# Mutating a nanobody against an archaeal PadR family regulator

The target, a PadR family transcriptional regulator from a Candidatus Bathyarchaeota archaeon: MSENTHSELRRRFVRSFLDLIVLRMLLDEPLWGYRIMSRMMEAYGIKVGPPVIYPLLESLESEGLLECNEIYEGKRKRKVYNTTPLGVEKIKQFADVLGEFSGSV

The starting nanobody: EVQLVESGGGLVQPGGSLRLSCAASGRPISRYTMGWFRQAPGQEREFVALIYTVGGDPDYSDSAKGRFTISRDNAKNTVYLQMNSLKPEDTGVYFCAAFGRLGSPRIYWGQGTQVTVSS

Predicted structure:
Amino acid sequence: MSENTHSELRRRFVRSFLDLIVLRMLLDEPLWGYRIMSRMMEAYGIKVGPPVIYPLLESLESEGLLECNEIYEGKRKRKVYNTTPLGVEKIKQFADVLGEFSGSV
Amino acid sequence: EVQLVESGGGLVQPGGSLRLSCAASGRPISRYTMGWFRQAPGQEREFVALIYTVGGDPDYSDSAKGRFTISRDNAKNTVYLQMNSLKPEDTGVYFCAAFGRLGSPRIYWGQGTQVTVSS
């Protein structure tokens, strides 16, 4: 299998399950938005910008899958996100589904 | 629960340096994003620096960039803040923080150490 095929499949996988990938990342360590974007590039080679990440974070927070701490820098507030127990449950369901597919391959 | 104790604060002249230490107990800091915050009288506790558990450079506030360095020694369960080129605006109580995960988000705070920069 060529290196290009493996990289392409990885990008498709990550983009298809971006919400779950972000939930998993934020389970390991609380991060703010721009650090999440840089970690996506570092870990997966995926460039994800603010128009994608911030609506996703808002959606996951509204669903109770993420929560945040607000911190100050001067007068500016910033949000540091982490995955909730409900988010962990969704990750576990996803892992179960992946296990079914990997066991048959 | 993680418990945090800051030390190293004091009185220093403008342009001077201080090294703050944050000794942790109860839990290993290797599993926490750690940070330094500061608070001047009548103001909100504000971000100074964060250091992550894995990969990537530390984050600094605009006022700290180029002058302050956060570091950690997981073996000593200790976080440091090296502060150089200190200014009167840096005066305040400096707090160590450990960012908790899960459910009821919690930042664990130390008691603080006073830094005073004046001539």
């Amino acid at each position: 299998m060529s290196e290009n095929t493996h990289s392409e499949l990885r990008r498709r996988f990550v983009r298809s399950f971006l919400d779950l990938i972000v939930l998993r990342m934020l389970l390991d360590e609380p991060l703010w938005g721009y650090r999440i974007m840089s970690r996506m590039m570092e870990a997966y080679g995926i460039k994800v910008g603010p128009p994608v990440i911030y609506p996703l974070l808002e959606s996951l927070e509204s669903e109770g899958l993420l929560e945040c701490n607000e911190i100050y820098e001067g007068k500016r507030k910033r949000k540091v996100y982490n995955t909730t127990p409900l988010g962990v449950e969704k990750i576990k369901q996803f892992a179960d589904v992946l296990g079914e597919f990997s066991g048959s391959v | 629960e993680v418990q945090l104790v800051e030390s190293g604060g004091g009185l220093v002249q403008p342009g001077g340096s201080l090294r703050l230490s944050c000794a942790a107990s109860g839990r290993p800091i290797s599993r926490y994003t750690m940070g330094w915050f500061r608070q001047a009288p009548g103001q909100e506790r504000e971000f100074v620096a964060l250091i992550y558990t894995v990969g990537g450079d530390p984050d600094y506030s605009d006022s700290a960039k180029g002058r302050f360095t956060i570091s950690r020694d997981n073996a000593k369960n200790t976080v440091y803040l090296q502060m150089n080129s200190l200014k009167p605006e840096d005066t305040g109580v400096y707090f160590c923080a450990a960012f908790g995960r899960l459910g009821s988000p919690r930042i664990y705070w130390g008691q603080g150490t006073q830094v005073t920069v004046s001539s």

The target site spans a loop from E29 to W32, helices bearing L27, D28, R35, R39 and P85, and strand residues including E67, N69 and I71. Numbering is sequential along each chain, with no antibody scheme, and mutated positions are always the nanobody's. Every structure and binding outcome here is computed rather than measured.

## Trial 1: V to I at position 54, P to L at position 105

In CDR2, V54's backbone hydrogen-bonds to target E29 and R39, while P105 in CDR3 packs against target E67. What do larger side chains do?

Result: The pair comes out far behind the start in the prediction. No reliable pose emerges to show which mutation is responsible.

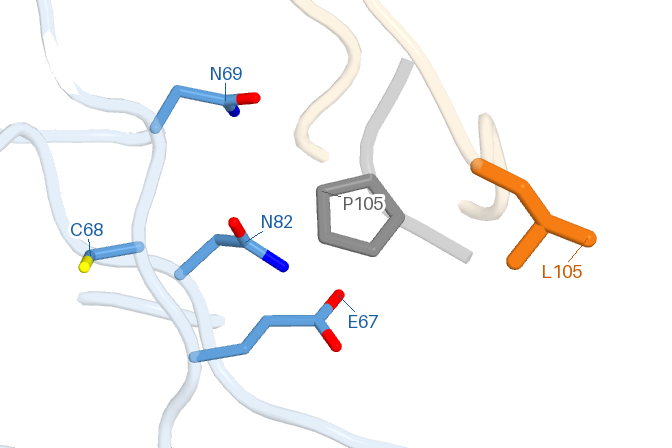
P to L at position 105, overlaid on the earlier pose near target E67 and N69, with the old side chain gray, the new orange and target residues blue. Each close-up shows one of several predicted models, with close polar atoms joined by dashes; the text goes by what most predictions agree on, which may be fewer bonds.

## Trial 2: G to E at position 103, P to L at position 105

G103 only grazes target E67, T84 and P85. What if it becomes acidic while leucine again replaces the proline against E67?

Result: This is predicted to destabilize the complex greatly, leaving the pose uncertain. The shared leucine is a suspect, though glutamate might also repel target E67.

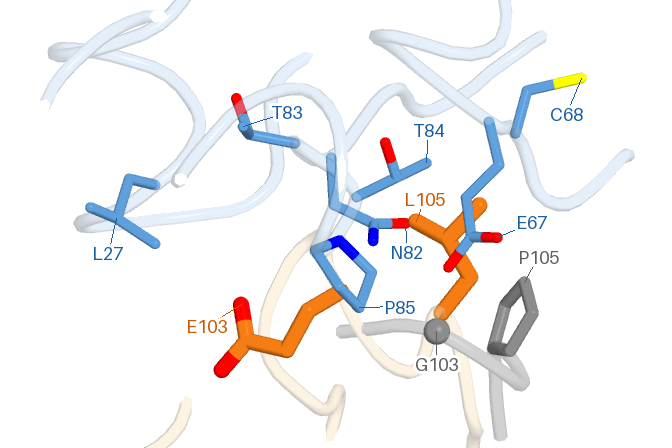
Both mutations, at 103 and 105, overlaid on the earlier pose near target E67, T84 and P85.

## Trial 3: T to V at position 33, V to I at position 54

T33 in CDR1 hydrogen-bonds to target E29, as does V54's backbone. How do greasier side chains fare here?

Result: They come out ahead in the prediction, and both are carried forward. V33 packs against target E29 and P30, and I54 against E29 and R39, so packing may compensate for lost hydrogen bonds. Isoleucine's acceptance adds to the suspicion of L105.

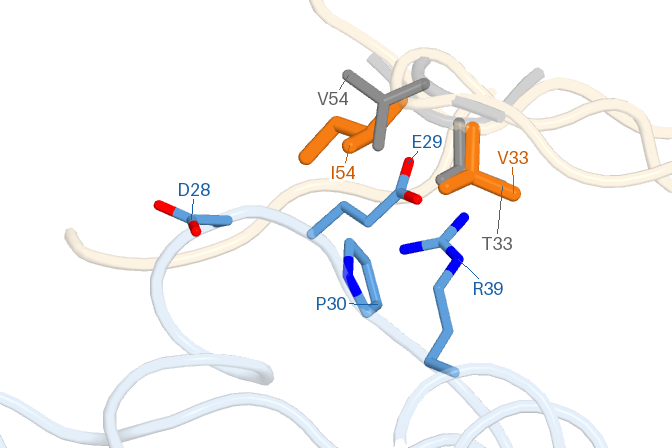
T to V at position 33 and V to I at position 54, beside target E29, P30 and R39.

## Trial 4: L to Y at position 50, L to T at position 102

L50 rests on target W32, and L102 on target L27, T84, P85 and V88. Can one grow and the other shrink?

Result: The variant falls far behind the best design so far in the prediction, without a dependable pose. Tyrosine may crowd W32, or threonine may cover too little nonpolar surface.

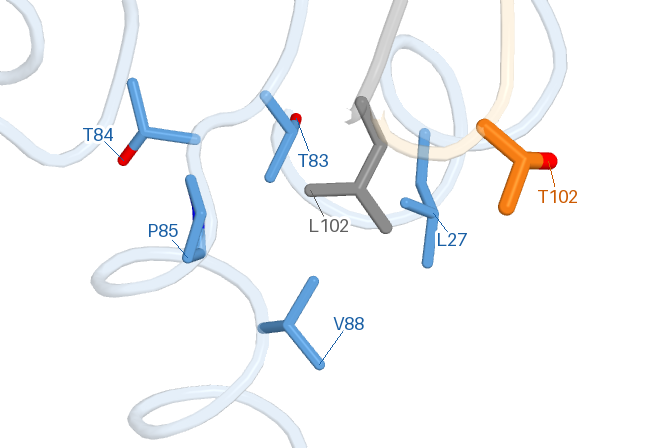
L to T at position 102, overlaid on the earlier pose near target L27, P85 and V88.

## Trial 5: T to K at position 53, I to K at position 54

T53 hydrogen-bonds to target E29 through side chain and backbone, and I54 packs against E29 and R39. Do lysines suit this mixed-charge patch?

Result: A large destabilization is predicted, and no convincing pose. Lysine could pair with E29, but it sacrifices threonine's short-range bond and may repel target R39.

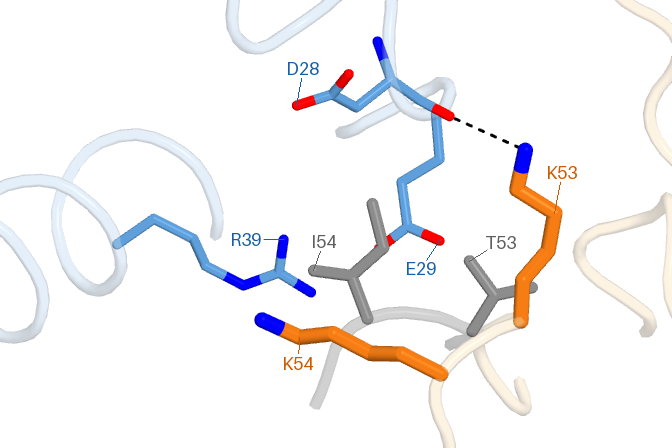
Lysines at positions 53 and 54, near target D28, E29 and R39.

## Trial 6: G to K at position 103, P to A at position 105

G103 has no consistent contact, while P105 packs against target E67 and makes a backbone hydrogen bond to N69. What follows from adding charge and removing the ring?

Result: The pair is predicted to stabilize the complex and is kept. A105 still meets E67, K103 finds no lasting partner, and the nanobody's R101 shifts its hydrogen bond from target D28's backbone to L27's. CDR3 may be settling differently, but neither mutation can be credited alone.

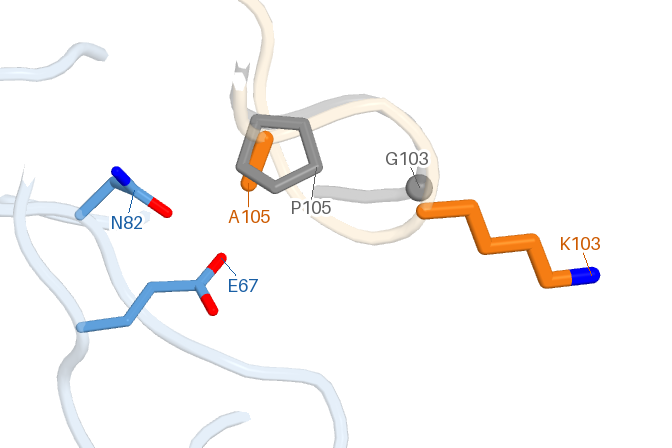
P to A at position 105 and G to K at position 103, near target E67 and N82.

## Trial 7: L to I at position 50, A to E at position 105

L50 touches target W32, and A105 touches target E67. What do an isomer and an acid change?

Result: In the prediction, this lands far behind. I50 still touches W32, but E105 leaves E67, plausibly through repulsion. Although K103 now reaches E67, the nanobody's F99 loses target P30 and V80.

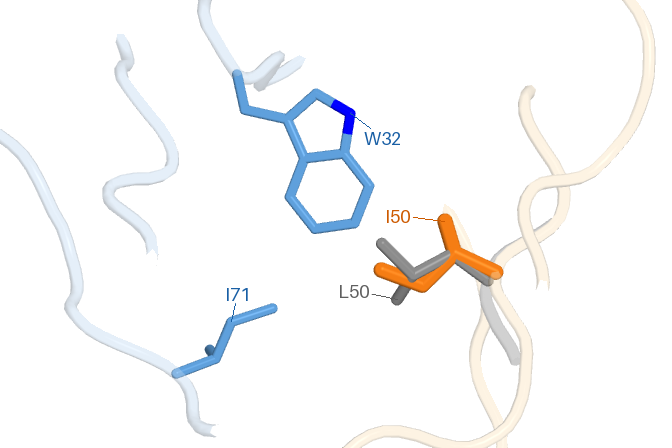
L to I at position 50, beside target W32 and I71.

## Trial 8: T to W at position 53, L to G at position 102

T53 bonds to target E29, and L102 lies against target L27, T84 and P85. What happens with the largest and smallest residues?

Result: They are predicted to destabilize the complex severely, with no trustworthy pose. Losing either the hydroxyl or the nonpolar packing could explain it.

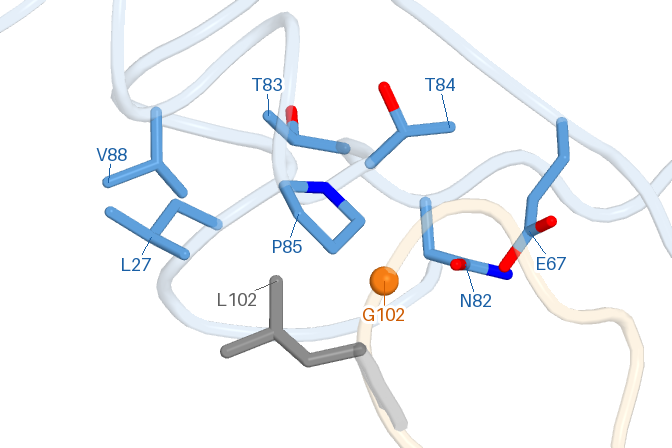
L to G at position 102, overlaid on the earlier pose near target L27, T84 and P85.

## Trial 9: T to W at position 53, A to L at position 105

T53 and A105 each meet a target glutamate, E29 and E67 respectively. Is there room for bulk?

Result: The variant comes out far behind in the prediction, its pose unresolved. Crowding is plausible at either position, though both mutations have only been tested alongside others.

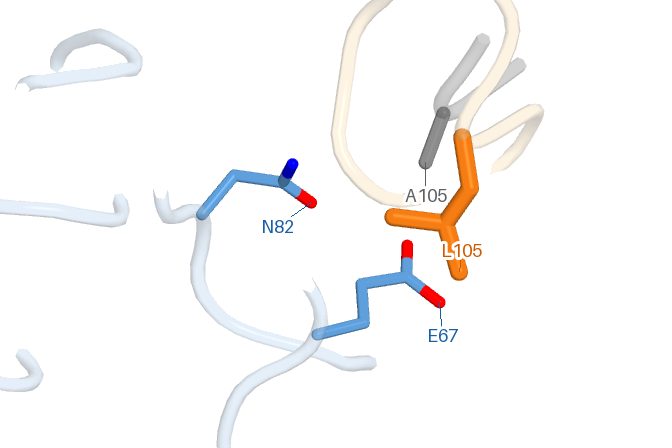
A to L at position 105, overlaid on the earlier pose near target E67 and N82.

## Trial 10: Y to F at position 52, I to L at position 107

Y52 packs against target E29, L31 and R35 and hydrogen-bonds to W32, while I107 touches target N69. How much do close substitutes matter?

Result: The predicted destabilization is large. F52 keeps the packing without the hydrogen bond, and L107 merely brushes N69 and I71. Nanobody residues V33, L102 and A105 also lose contacts, suggesting wider loosening.

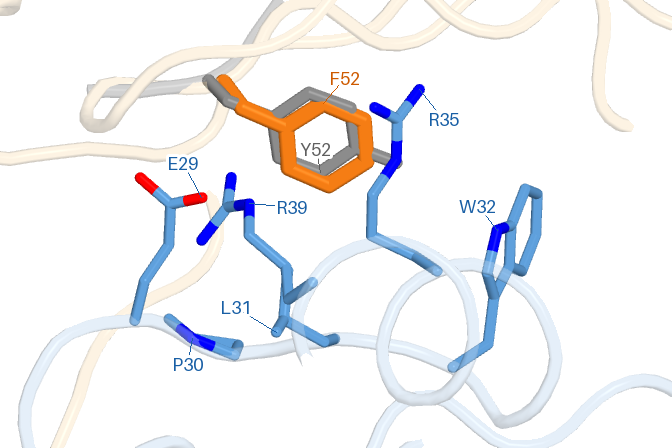
Y to F at position 52, among target E29, L31, W32 and R35.

## Trial 11: I to T at position 54, P to Q at position 58

I54 now packs against target D28 and E29, with backbone bonds to E29 and R39, and P58 skims target R35. What does a more polar CDR2 do?

Result: It comes out ahead in the prediction and becomes the best design so far. T54 retains the backbone bonds, and Q58 still hardly touches R35. Nanobody G55 loses its bond to R39, but neighboring D57 gains salt bridges to R35 and R39, a likely source of the gain.

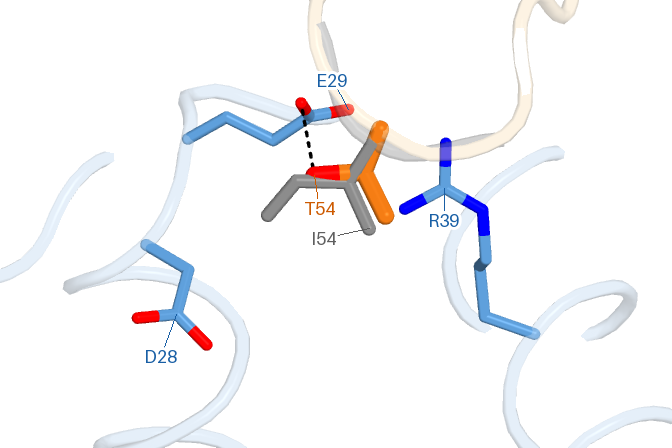
I to T at position 54, beside target D28, E29 and R39.

## Trial 12: D to Y at position 57, G to N at position 100

D57 pairs with target R35 and R39 but sits near acidic E42, and G100 lightly touches target P30 and N82. Would larger, neutral residues serve?

Result: These are predicted to destabilize the complex sharply, and the pose is uncertain. Tyrosine cannot form the salt bridges, and asparagine may not fit where glycine does.

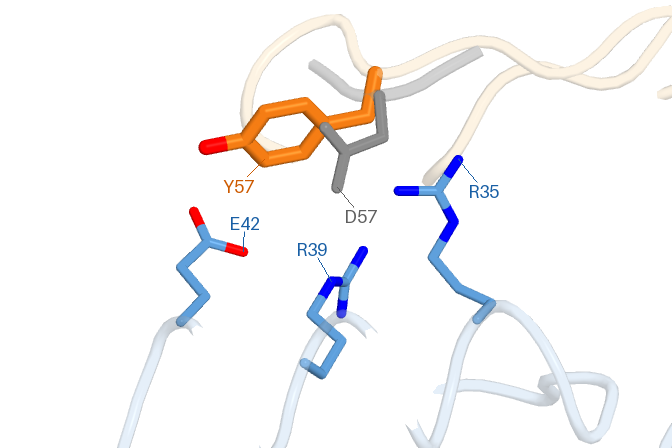
D to Y at position 57, overlaid on the earlier pose near target R35, R39 and E42.

## Trial 13: R to G at position 101, R to P at position 106

R101 bonds to target L27's backbone and packs against D28 and P30, while R106 grazes target N69. What if both arginines go?

Result: The prediction puts this far behind. Neither replacement holds a contact, and nanobody L102 loses target P85. Removing R101's grip may matter, as may proline's constraint on the loop.

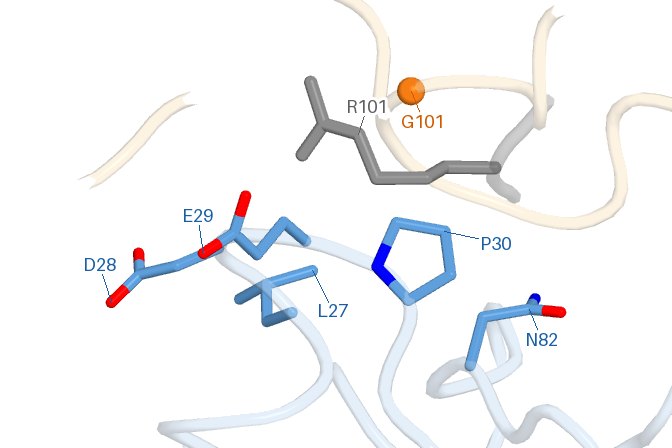
R to G at position 101, near target L27, D28 and P30.

## Trial 14: Y to N at position 52, D to L at position 57

Y52 lies against target E29, L31 and R35, and D57 bridges R35 and R39. How do a small amide and a hydrocarbon compare?

Result: The complex is predicted to be much less stable, with no clear pose. Losing both aromatic packing and charge pairing around R35 is a plausible cause.

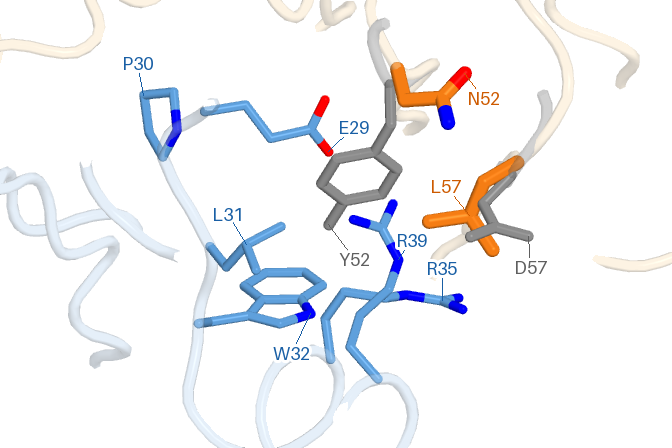
Y to N at position 52 and D to L at position 57, overlaid on the earlier pose near target L31, R35 and R39.

## Trial 15: D to E at position 57, F to W at position 99

D57 engages the two target arginines, and F99 packs against target P30, I71 and V80. Can both grow while keeping their chemistry?

Result: They come out far behind in the prediction. E57 preserves both salt bridges, but W99 loses V80, and nanobody Y52, R101 and L102 each shed a contact. Added bulk may disturb the fit.

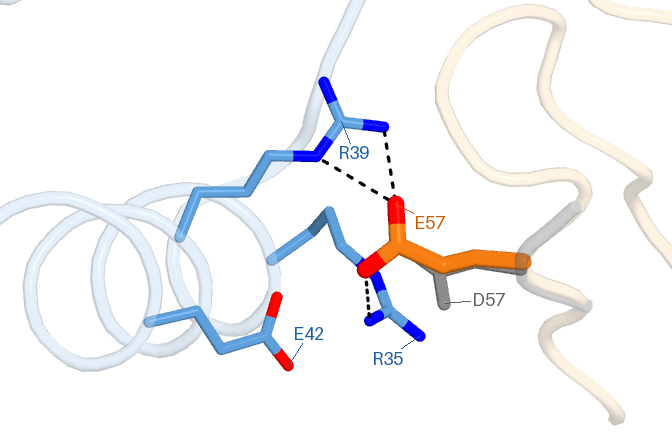
D to E at position 57, beside target R35, R39 and E42.

## Trial 16: D to Q at position 59, R to L at position 101

D59 packs against and hydrogen-bonds to target W32 and pairs with R35, while R101 holds target L27, D28 and P30. What does neutralizing both do?

Result: It is predicted to destabilize the complex greatly, and no pose is reliable. Either the lost salt bridge or the lost bond to L27 could contribute.

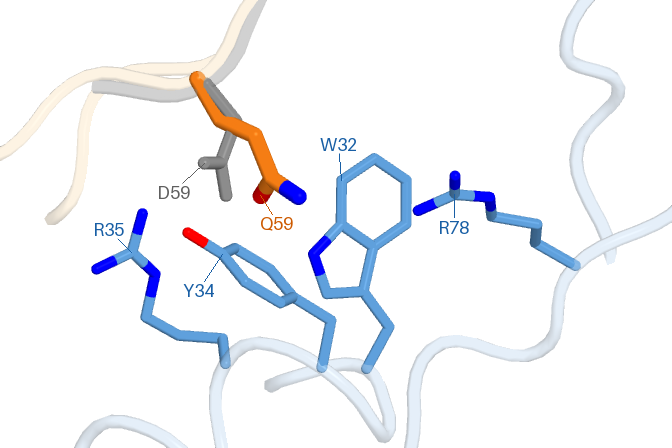
D to Q at position 59, overlaid on the earlier pose near target W32 and R35.

## Trial 17: D to E at position 59, L to R at position 102

D59 meets target W32 and R35, and L102 rests on target L27 and P85. What do longer, charged side chains bring?

Result: This pair finishes far behind in the prediction. E59 adds contacts with target Y34 and R78, and R102 pairs with D28. However, R102 loses P85 and approaches positive target R24, while nanobody D57, F99 and R101 lose contacts. The new salt bridges apparently cannot compensate.

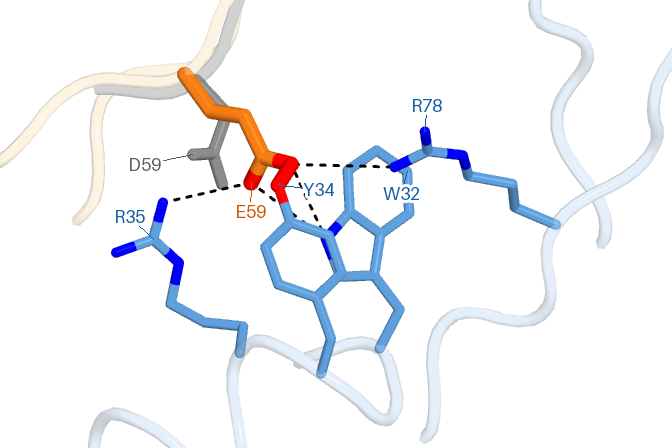
D to E at position 59, among target W32, Y34, R35 and R78.

## The resulting design

The best design overall, from trial 11, carries V33, T54, Q58, K103 and A105. It comes out far ahead of the start in the prediction, with a confidently modelled interface.

Its sequence: EVQLVESGGGLVQPGGSLRLSCAASGRPISRYVMGWFRQAPGQEREFVALIYTTGGDQDYSDSAKGRFTISRDNAKNTVYLQMNSLKPEDTGVYFCAAFGRLKSARIYWGQGTQVTVSS

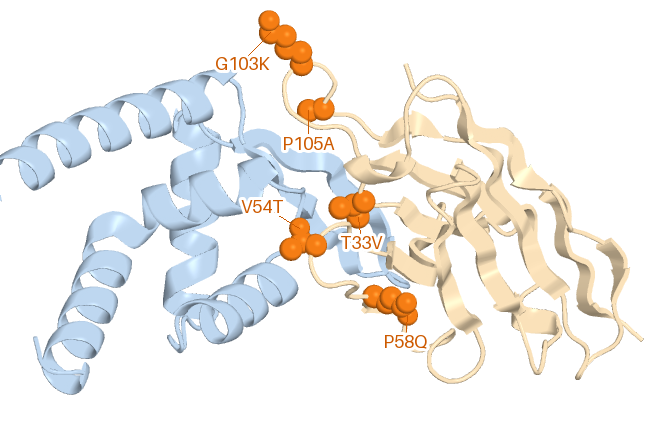
The final complex, with the target pale blue, the nanobody pale orange and the changed side chains as orange spheres.

## What this target wants

Because mutations came in pairs, single-position preferences are inferences. In CDR2, the predictions favor L50 against target W32, tyrosine at 52 across L31 and R35, threonines at 53 and 54 by E29, and short acids at 57 and 59 facing the R35 and R39 patch. In CDR1, valine suits position 33.

In CDR3, they favor F99 over target P30, I71 and V80, R101 reaching L27's backbone, nonpolar L102 against L27 and P85, and a small residue at 105 beside E67. Framework F37, E44, E46 and F47 contact target I71 through G74 but go untested.

The predictions discourage bulk at 53, leucine or glutamate at 105, neutralizing the CDR2 acids, and trading close packing for extra salt bridges.